Biochemist: The target is a YdhG-like domain-containing protein from Ligilactobacillus.

Its sequence is: MDQQVTEYIARIDDQDHQLIFHDLISWMLTEFPDLTLEYKWNQPMFTHHGTFIIGFSVATKHFTVAPEMRTFAHFLTQIEALKLKHGKKTFQIQFGKDIPYDLLREMINYTFDDKKDVTTFWDKRTIGE

The starting antibody Fv is: VH: QVQLQESGPGLVKPSETLSLTCTVSGFSKSNFNLHWVRQAPGKGLEWLGVISRRGSPHYNTPFTSRLTISVDTSKNQFSLKLSSVTAADTAVYYCARFSYDEEDHWGQGTLVTVSS VL: EIVLTQSPDFQSVTPKEKVTITCRASQSLLYSLHWYQQKPDQSPKLLIKHASRLQSGIPSRFSGSGSGTDFTLTINSLEAEDAATYYCQQIFNKQLTFGQGTKLEIK

The predicted pose of the binder on its target:
């Protein structure tokens, strides 16, 4: 794990939340060796060959999952079916609730396929293009 | 239930290429990542590298110039090639799957001896 | 590169005694340290994941503790079948590392 990400996790005040978020990052690293863990804009994120795949950030009672808009739109129905709080392109997982690992896996796999021809860090394409 | 089986020649001459195959059966649902680990006689475990089903390998640093790991997803077969071998490459070679929340799966291992 | 250093390299032990094996990491792993047992002519077997999570089917005499850089595997009341080599392991920065191993033999 990147030293900056290790420090980010260590700064989580609640010990249970620290363990939960640590477990999430460890799951990512174990299940997706194709991804590179980076620390940018004061948060952990995962990239593949210089392209953004998914990011995570910690708040007091939840963590935020940040895909890009195309992936978010593709999975919006599942996010709503799980009753997860969400914004325009992010959603929240409350600490202490079950982490939807199957959803995260599907999102990451979708993003790999959807971005296979994207060469920029951010996906500049529009939804439904 | 996942099963892993290594296969390949047990004897390789110095300076030649060691070539092994790992066949996977009973594979389950999602991401599958296969690791290669070796163990010289009487020595510890040494990680060689990993590959995903997408064919993106990552190698342990000392092996980057000699090691090639590849996958044939149509046959559920993973391959290891180690070039320019010496007696120091004599080892039991394992393929393995490490899971975050589930049991690990290891092959039985296959001994490869590098000798004239 | 993350280096895992185990201690001791070798220990001759008596059944029923408590055995402690340590693993030190060259940088903080938080809780991402795993323990394996390997008996002669067998593949390694996972005992403990994430420093302290005992795996299904592993006897309760095994326990793990620690975080950050210092981790411990404990065998409470050693049994003869526990004679084996023990490895710590981590997966960080696209690299997987094993400790050098600790061999336990019965006196």
């Amino acid at each position: 794990m990147d030293q900056q990400v290790t420090e980010y996790i260590a700064r989580i005040d609640d010990q249970d939340h620290q363990l939960i978020f640590h477990d999430l990052i460890s799951w990512m690293l174990t299940e997706f060796p194709d991804l590179t863990l980076e620390y940018k804009w004061n948060q952990p994120m995962f990239t593949h060959h210089g392209t953004f795949i998914i990011g995570f950030s910690v708040a007091t009672k939840h963590f935020t999952v940040a895909p890009e808009m195309r992936t978010f739109a593709h999975f919006l129905t599942q996010i709503e079916a799980l009753k997860l709080k969400h914004g325009k392109k992010t959603f929240q997982i409350q600490f202490g609730k079950d982490i939807p690992y199957d959803l995260l896996r599907e999102m990451i796999n979708y993003t790999f396929d959807d971005k296979k021809d994207v060469t920029t860090f951010w996906d500049k394409r529009t939804i439904g293009e | 239930q996942v099963q892993l089986q290594e296969s390949g020649p047990g004897l390789v001459k110095p300076s030649e290429t060691l070539s092994l195959t790992c066949t996977v059966s009973g594979f389950s649902k999602s991401n599958f990542n296969l690791h290669w680990v070796r163990q010289a006689p009487g020595k510890g475990l040494e990680w060689l590298g990993v590959i995903s089903r997408r064919g993106s390998p990552h190698y342990n640093t000392p092996f980057t110039s000699r090691l090639t790991i590849s996958v044939d997803t149509s046959k559920n077969q993973f391959s290891l090639k180690l070039s320019s071998v010496t007696a120091a490459d004599t080892a039991v070679y394992y393929c393995a799957r490490f899971s975050y929340d589930e049991e690990d799966h290891w092959g039985q291992g296959t001994l490869v001896t590098v000798s004239s | 590169e993350i280096v895992l250093t185990q201690s001791p390299d070798f220990q001759s032990v008596t059944p029923k005694e408590k055995v402690t094996i340590t693993c030190r990491a060259s940088q903080s792993l938080l809780y991402s340290l795993h323990w394996y047992q390997q008996k002669p002519d067998q593949s390694p077997k996972l005992l403990i994941k994430h420093a302290s999570r005992l795996q299904s089917g592993i006897p309760s005499r095994f326990s793990g503790s620690g975080s950050g850089t210092d981790f411990t595997l404990t065998i409470n009341s050693l049994e003869a079948e526990d004679a084996a080599t023990y490895y710590c392991q981590q997966i960080f920065n696209k690299q997987l590392t094993f400790g050098q191993g600790t061999k336990l033999e019965i006196k």

Structural biologist: Every structure and outcome here is predicted, and nothing comes from a binding measurement.

Biochemist: Numbering each chain sequentially, what does VH S52N with VL Q27M/S32F do?

Structural biologist: Predicted affinity holds steady, so the starting design remains the template. VL F32 trades hydrogen bonds to target H22 and S26 for broader packing, VL M27 reaches target Q3, and VH N52 preserves the bond to target D34. The gains and losses may cancel.

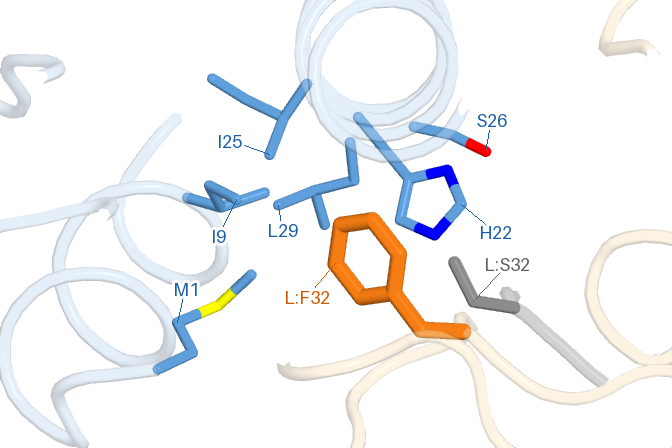
VL S32F is shown with the old side chain gray, the new one orange, and target residues including H22, I25 and S26 blue. Only one of the repeated predictions is pictured each time, with dashes for its possible hydrogen bonds; the text follows the consensus of the predictions, so the two can differ.

Biochemist: What about VH Y100F, in CDR-H3?

Structural biologist: Predicted affinity rises, and this becomes the template. The hydrogen bond to target D23 disappears, but the ring still lies against helical D23, S26, W27 and T30. VH R97 also gains a salt bridge to target E31. Perhaps the hydroxyl's bond does not repay the cost of shedding water.

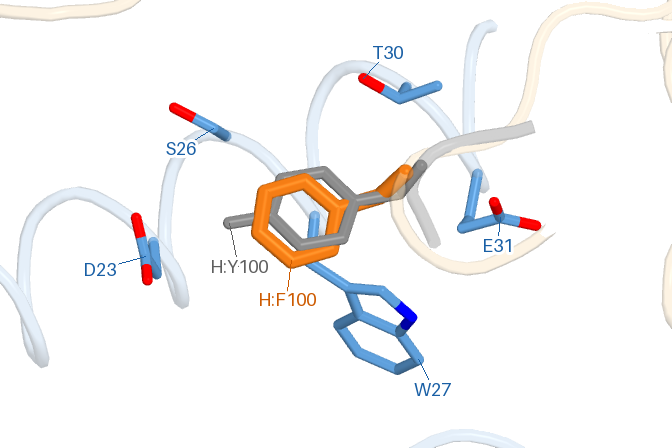
VH Y100F appears beside target D23, S26, W27, T30 and E31.

Biochemist: And VH D101L with VL Y31F/F92W?

Structural biologist: Again predicted affinity rises, and all are kept. In CDR-L3, VL F92 rests on target L29, whereas tryptophan also covers M1, I9, H22, I25 and S26 and hydrogen-bonds to T6. VH L101 packs against target W27 and Y101, where aspartate only grazes W27. VL F31 gives up a bond to target Q18. Better hydrophobic coverage probably helps, though no substitution is isolated.

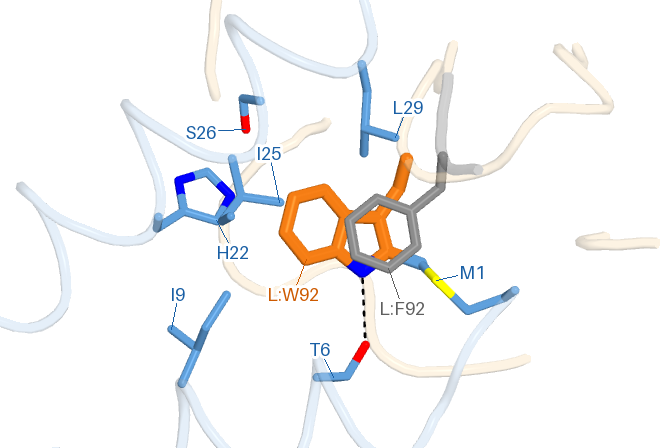
VL F92W is shown among target M1, T6, I9, H22, I25 and L29.

Biochemist: How does VH R53Y fare?

Structural biologist: Predicted affinity is about the same, and the template stands. This CDR-H2 arginine only brushes target N109, and tyrosine finds no lasting partner.

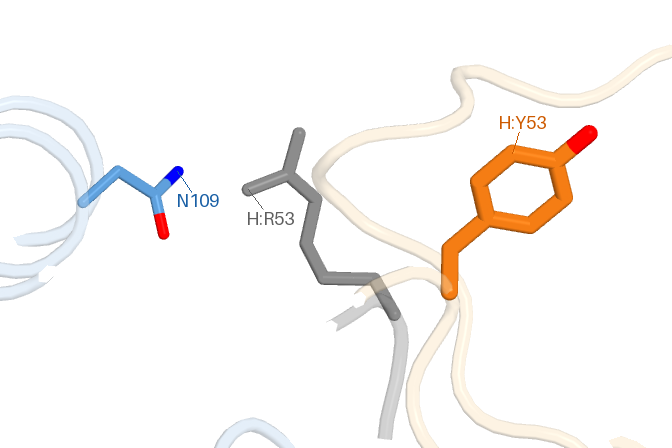
VH R53Y is drawn with target N109.

Biochemist: What comes of VH S56Y with VL L30E/W92Q?

Structural biologist: Predicted affinity falls sharply, so the design is dropped. VL Q92 retains only target M1, and VL E30 keeps target H22 but loses T6 and I9. Polar replacements seem to leave the hydrophobic patch uncovered, and VH Y56 settling against target D34 does not compensate.

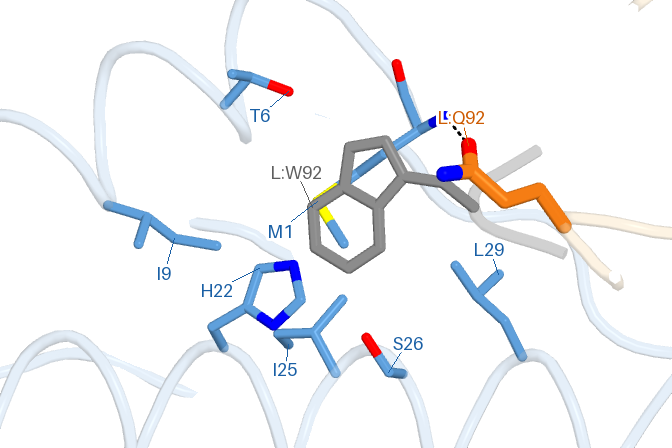
VL W92Q appears with target M1, T6, I9, H22, I25 and L29.

Biochemist: And VH S99D/L101W with VL I91W?

Structural biologist: Predicted affinity hardly moves, leaving the template in place. VH W101 meets target W27 and Y101 just as leucine does. VL W91 gains packing against target T30, but VH D99 brings a negative charge near target E31, possibly offsetting it.

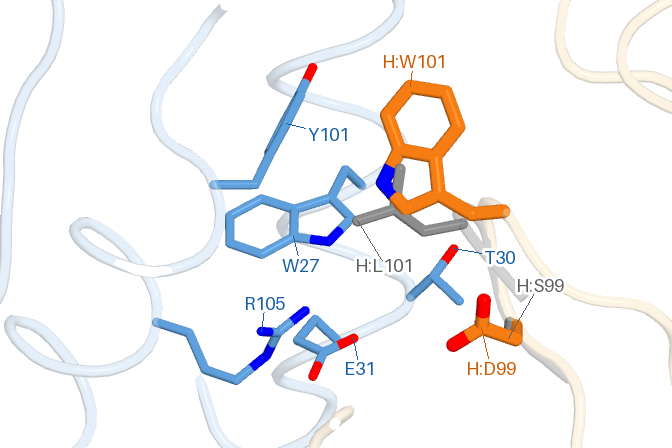
VH S99D/L101W is shown with target W27, T30, E31 and Y101.

Biochemist: What happens with VH F32L/R53Y and VL L96I?

Structural biologist: Predicted affinity stays level, and none is kept. Neither the old nor the new side chains engage the target appreciably.

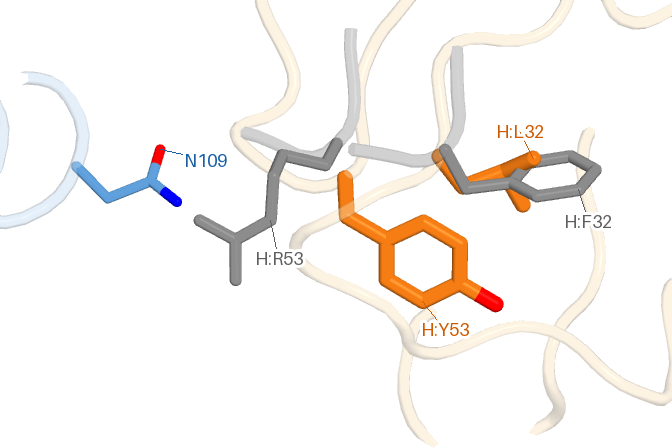
VH F32L/R53Y is drawn with target N109.

Biochemist: How about VL L30V/W92N/N93W?

Structural biologist: There is a steep fall in predicted affinity, so the template stays. VL N92 merely skims target L29, and the shorter VL V30 loses target T6 and I9. VL W93 reaches target L29 and T36, but a tryptophan next door apparently cannot make up for these losses.

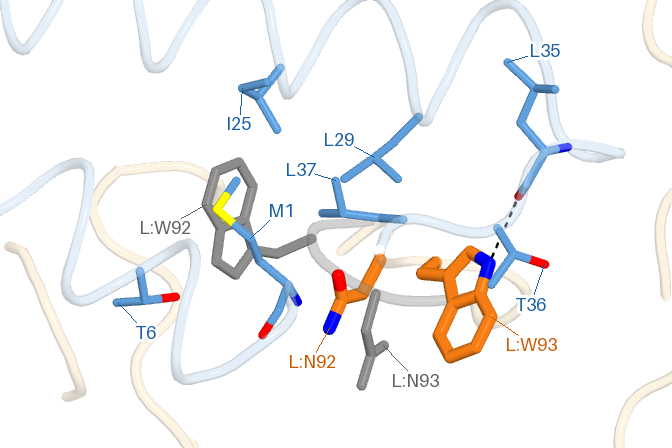
VL W92N/N93W appears with target M1, T6, I25, L29 and T36.

Biochemist: What does VH K29R with VL L29V/I91N give?

Structural biologist: Predicted affinity rises, making this the template. VL N91 hydrogen-bonds to target T30, which isoleucine scarcely reaches. VH R29 and VL V29, like their predecessors, make little or no contact. Meanwhile, VH R53 gains a salt bridge to target E31, and VH R54 switches from target D34 to D113. Either the new bond or this rearrangement could contribute.

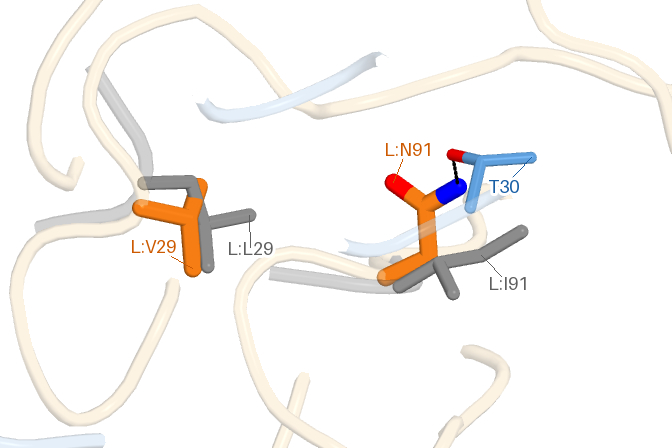
VL L29V/I91N is shown with target T30.

Biochemist: And VH H58I with VL F31L/W92L?

Structural biologist: Predicted affinity falls a long way, and the design is set aside. VL L92 touches only target M1, VL L31 stops packing against target L19 and H22, and VH I58 loses the hydrogen bond to target D34. Hydrophobicity alone may be insufficient where broad aromatic rings fit.

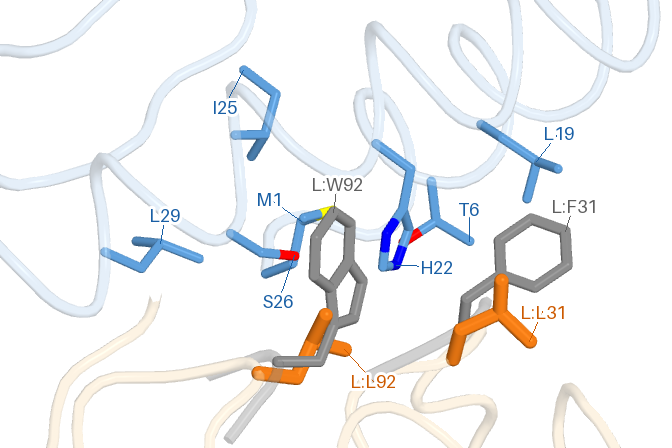
VL F31L/W92L appears with target M1, L19, H22, I25 and L29.

Biochemist: What is the effect of VH R53K?

Structural biologist: Predicted affinity is essentially unchanged, so arginine stays. Lysine carries the same charge, keeping both the salt bridge to target E31 and the proximity to positive R105.

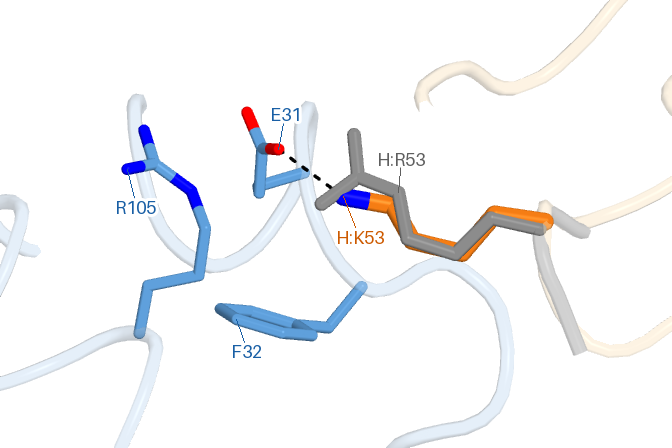
VH R53K is drawn with target E31, F32 and R105.

Biochemist: What about VH F100N with VL N91T/W92I?

Structural biologist: Predicted affinity falls, and the template is retained. VH N100 forms hydrogen bonds to target S26 and T30 but loses packing against D23 and S26. VL T91 lets go of target T30, and VL I92 holds only target M1. Lost packing plausibly outweighs the new bonds, though the effects cannot be separated.

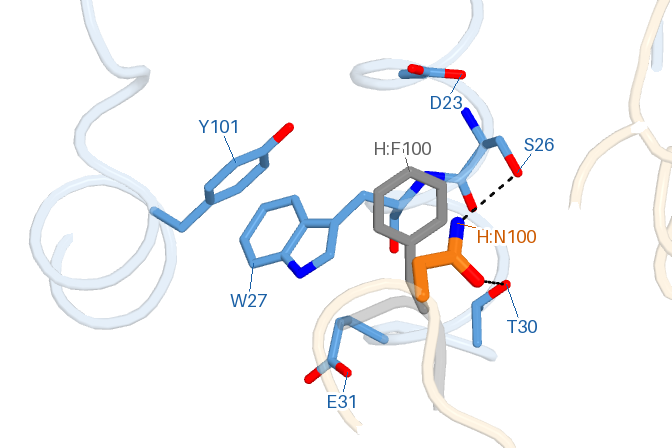
VH F100N is shown with target D23, S26, W27 and T30.

Biochemist: And VH S56R with VL L30Y/R53D?

Structural biologist: This brings a large fall in predicted affinity, so nothing carries forward. In CDR-L2, VL D53 replaces a salt bridge to target D23 with likely repulsion. VL Y30 loses contact with target T6, as does VL W92. VH R56 leans on target D34, evidently without offsetting the damage.

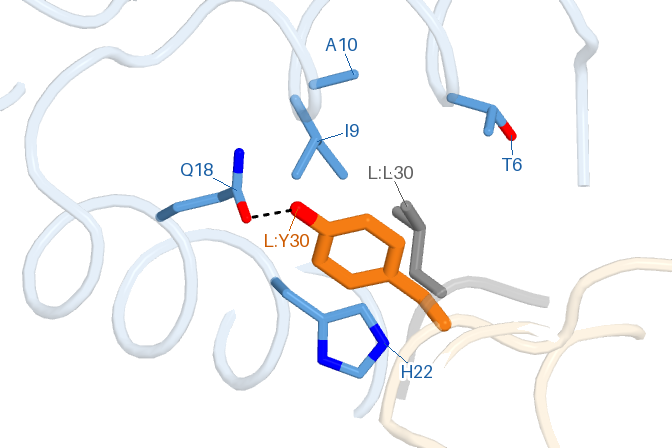
VL L30Y appears with target T6, I9, A10, Q18 and H22.

Biochemist: How does VH S52T/S56G with VL K94P do?

Structural biologist: Predicted affinity shows no real change, and the template stands. VH T52 keeps a hydroxyl bonded to target D34, while VH S56 and VL K94 have only glancing contacts to lose.

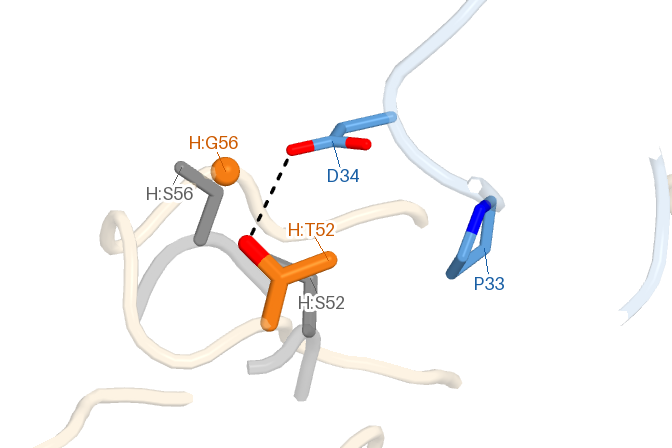
VH S52T/S56G is shown with target P33 and D34.

Biochemist: Which design is best overall?

Structural biologist: The one carrying VH K29R/Y100F/D101L and VL L29V/Y31F/I91N/F92W. Its predicted affinity is far above that of the starting design, and its interface is modelled confidently.

Its sequence is: VH: QVQLQESGPGLVKPSETLSLTCTVSGFSRSNFNLHWVRQAPGKGLEWLGVISRRGSPHYNTPFTSRLTISVDTSKNQFSLKLSSVTAADTAVYYCARFSFLEEDHWGQGTLVTVSS VL: EIVLTQSPDFQSVTPKEKVTITCRASQSVLFSLHWYQQKPDQSPKLLIKHASRLQSGIPSRFSGSGSGTDFTLTINSLEAEDAATYYCQQNWNKQLTFGQGTKLEIK

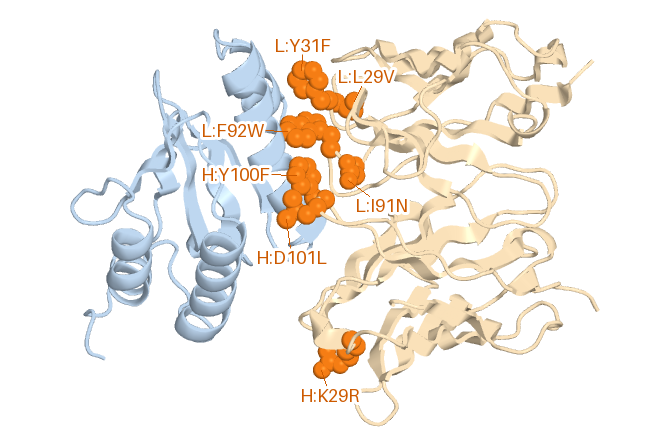
The final complex has the target pale blue, the binder pale orange, and side chains differing from the start as orange spheres.

Biochemist: So what does this target want from a binder?

Structural biologist: The predictions favor aromatic and nonpolar coverage of its N-terminal helices. That means tryptophan at VL 92 over target I9, H22, I25 and L29, and phenylalanine at VH 100 against target W27 and T30, the only gain traced to a single substitution. VL L30, VL F31 and a hydrophobic VH 101 extend that surface.

Around it, they favor matched polar partners: VL R53 for target D23, VL N91 for target T30, a positive VH 53 for target E31, and a hydrogen-bond donor at VH 52 for target D34.

They argue against shrinking VL 92, replacing VL L30 or placing an acid beside target D23. Every design doing so loses predicted affinity, although each carries other substitutions too.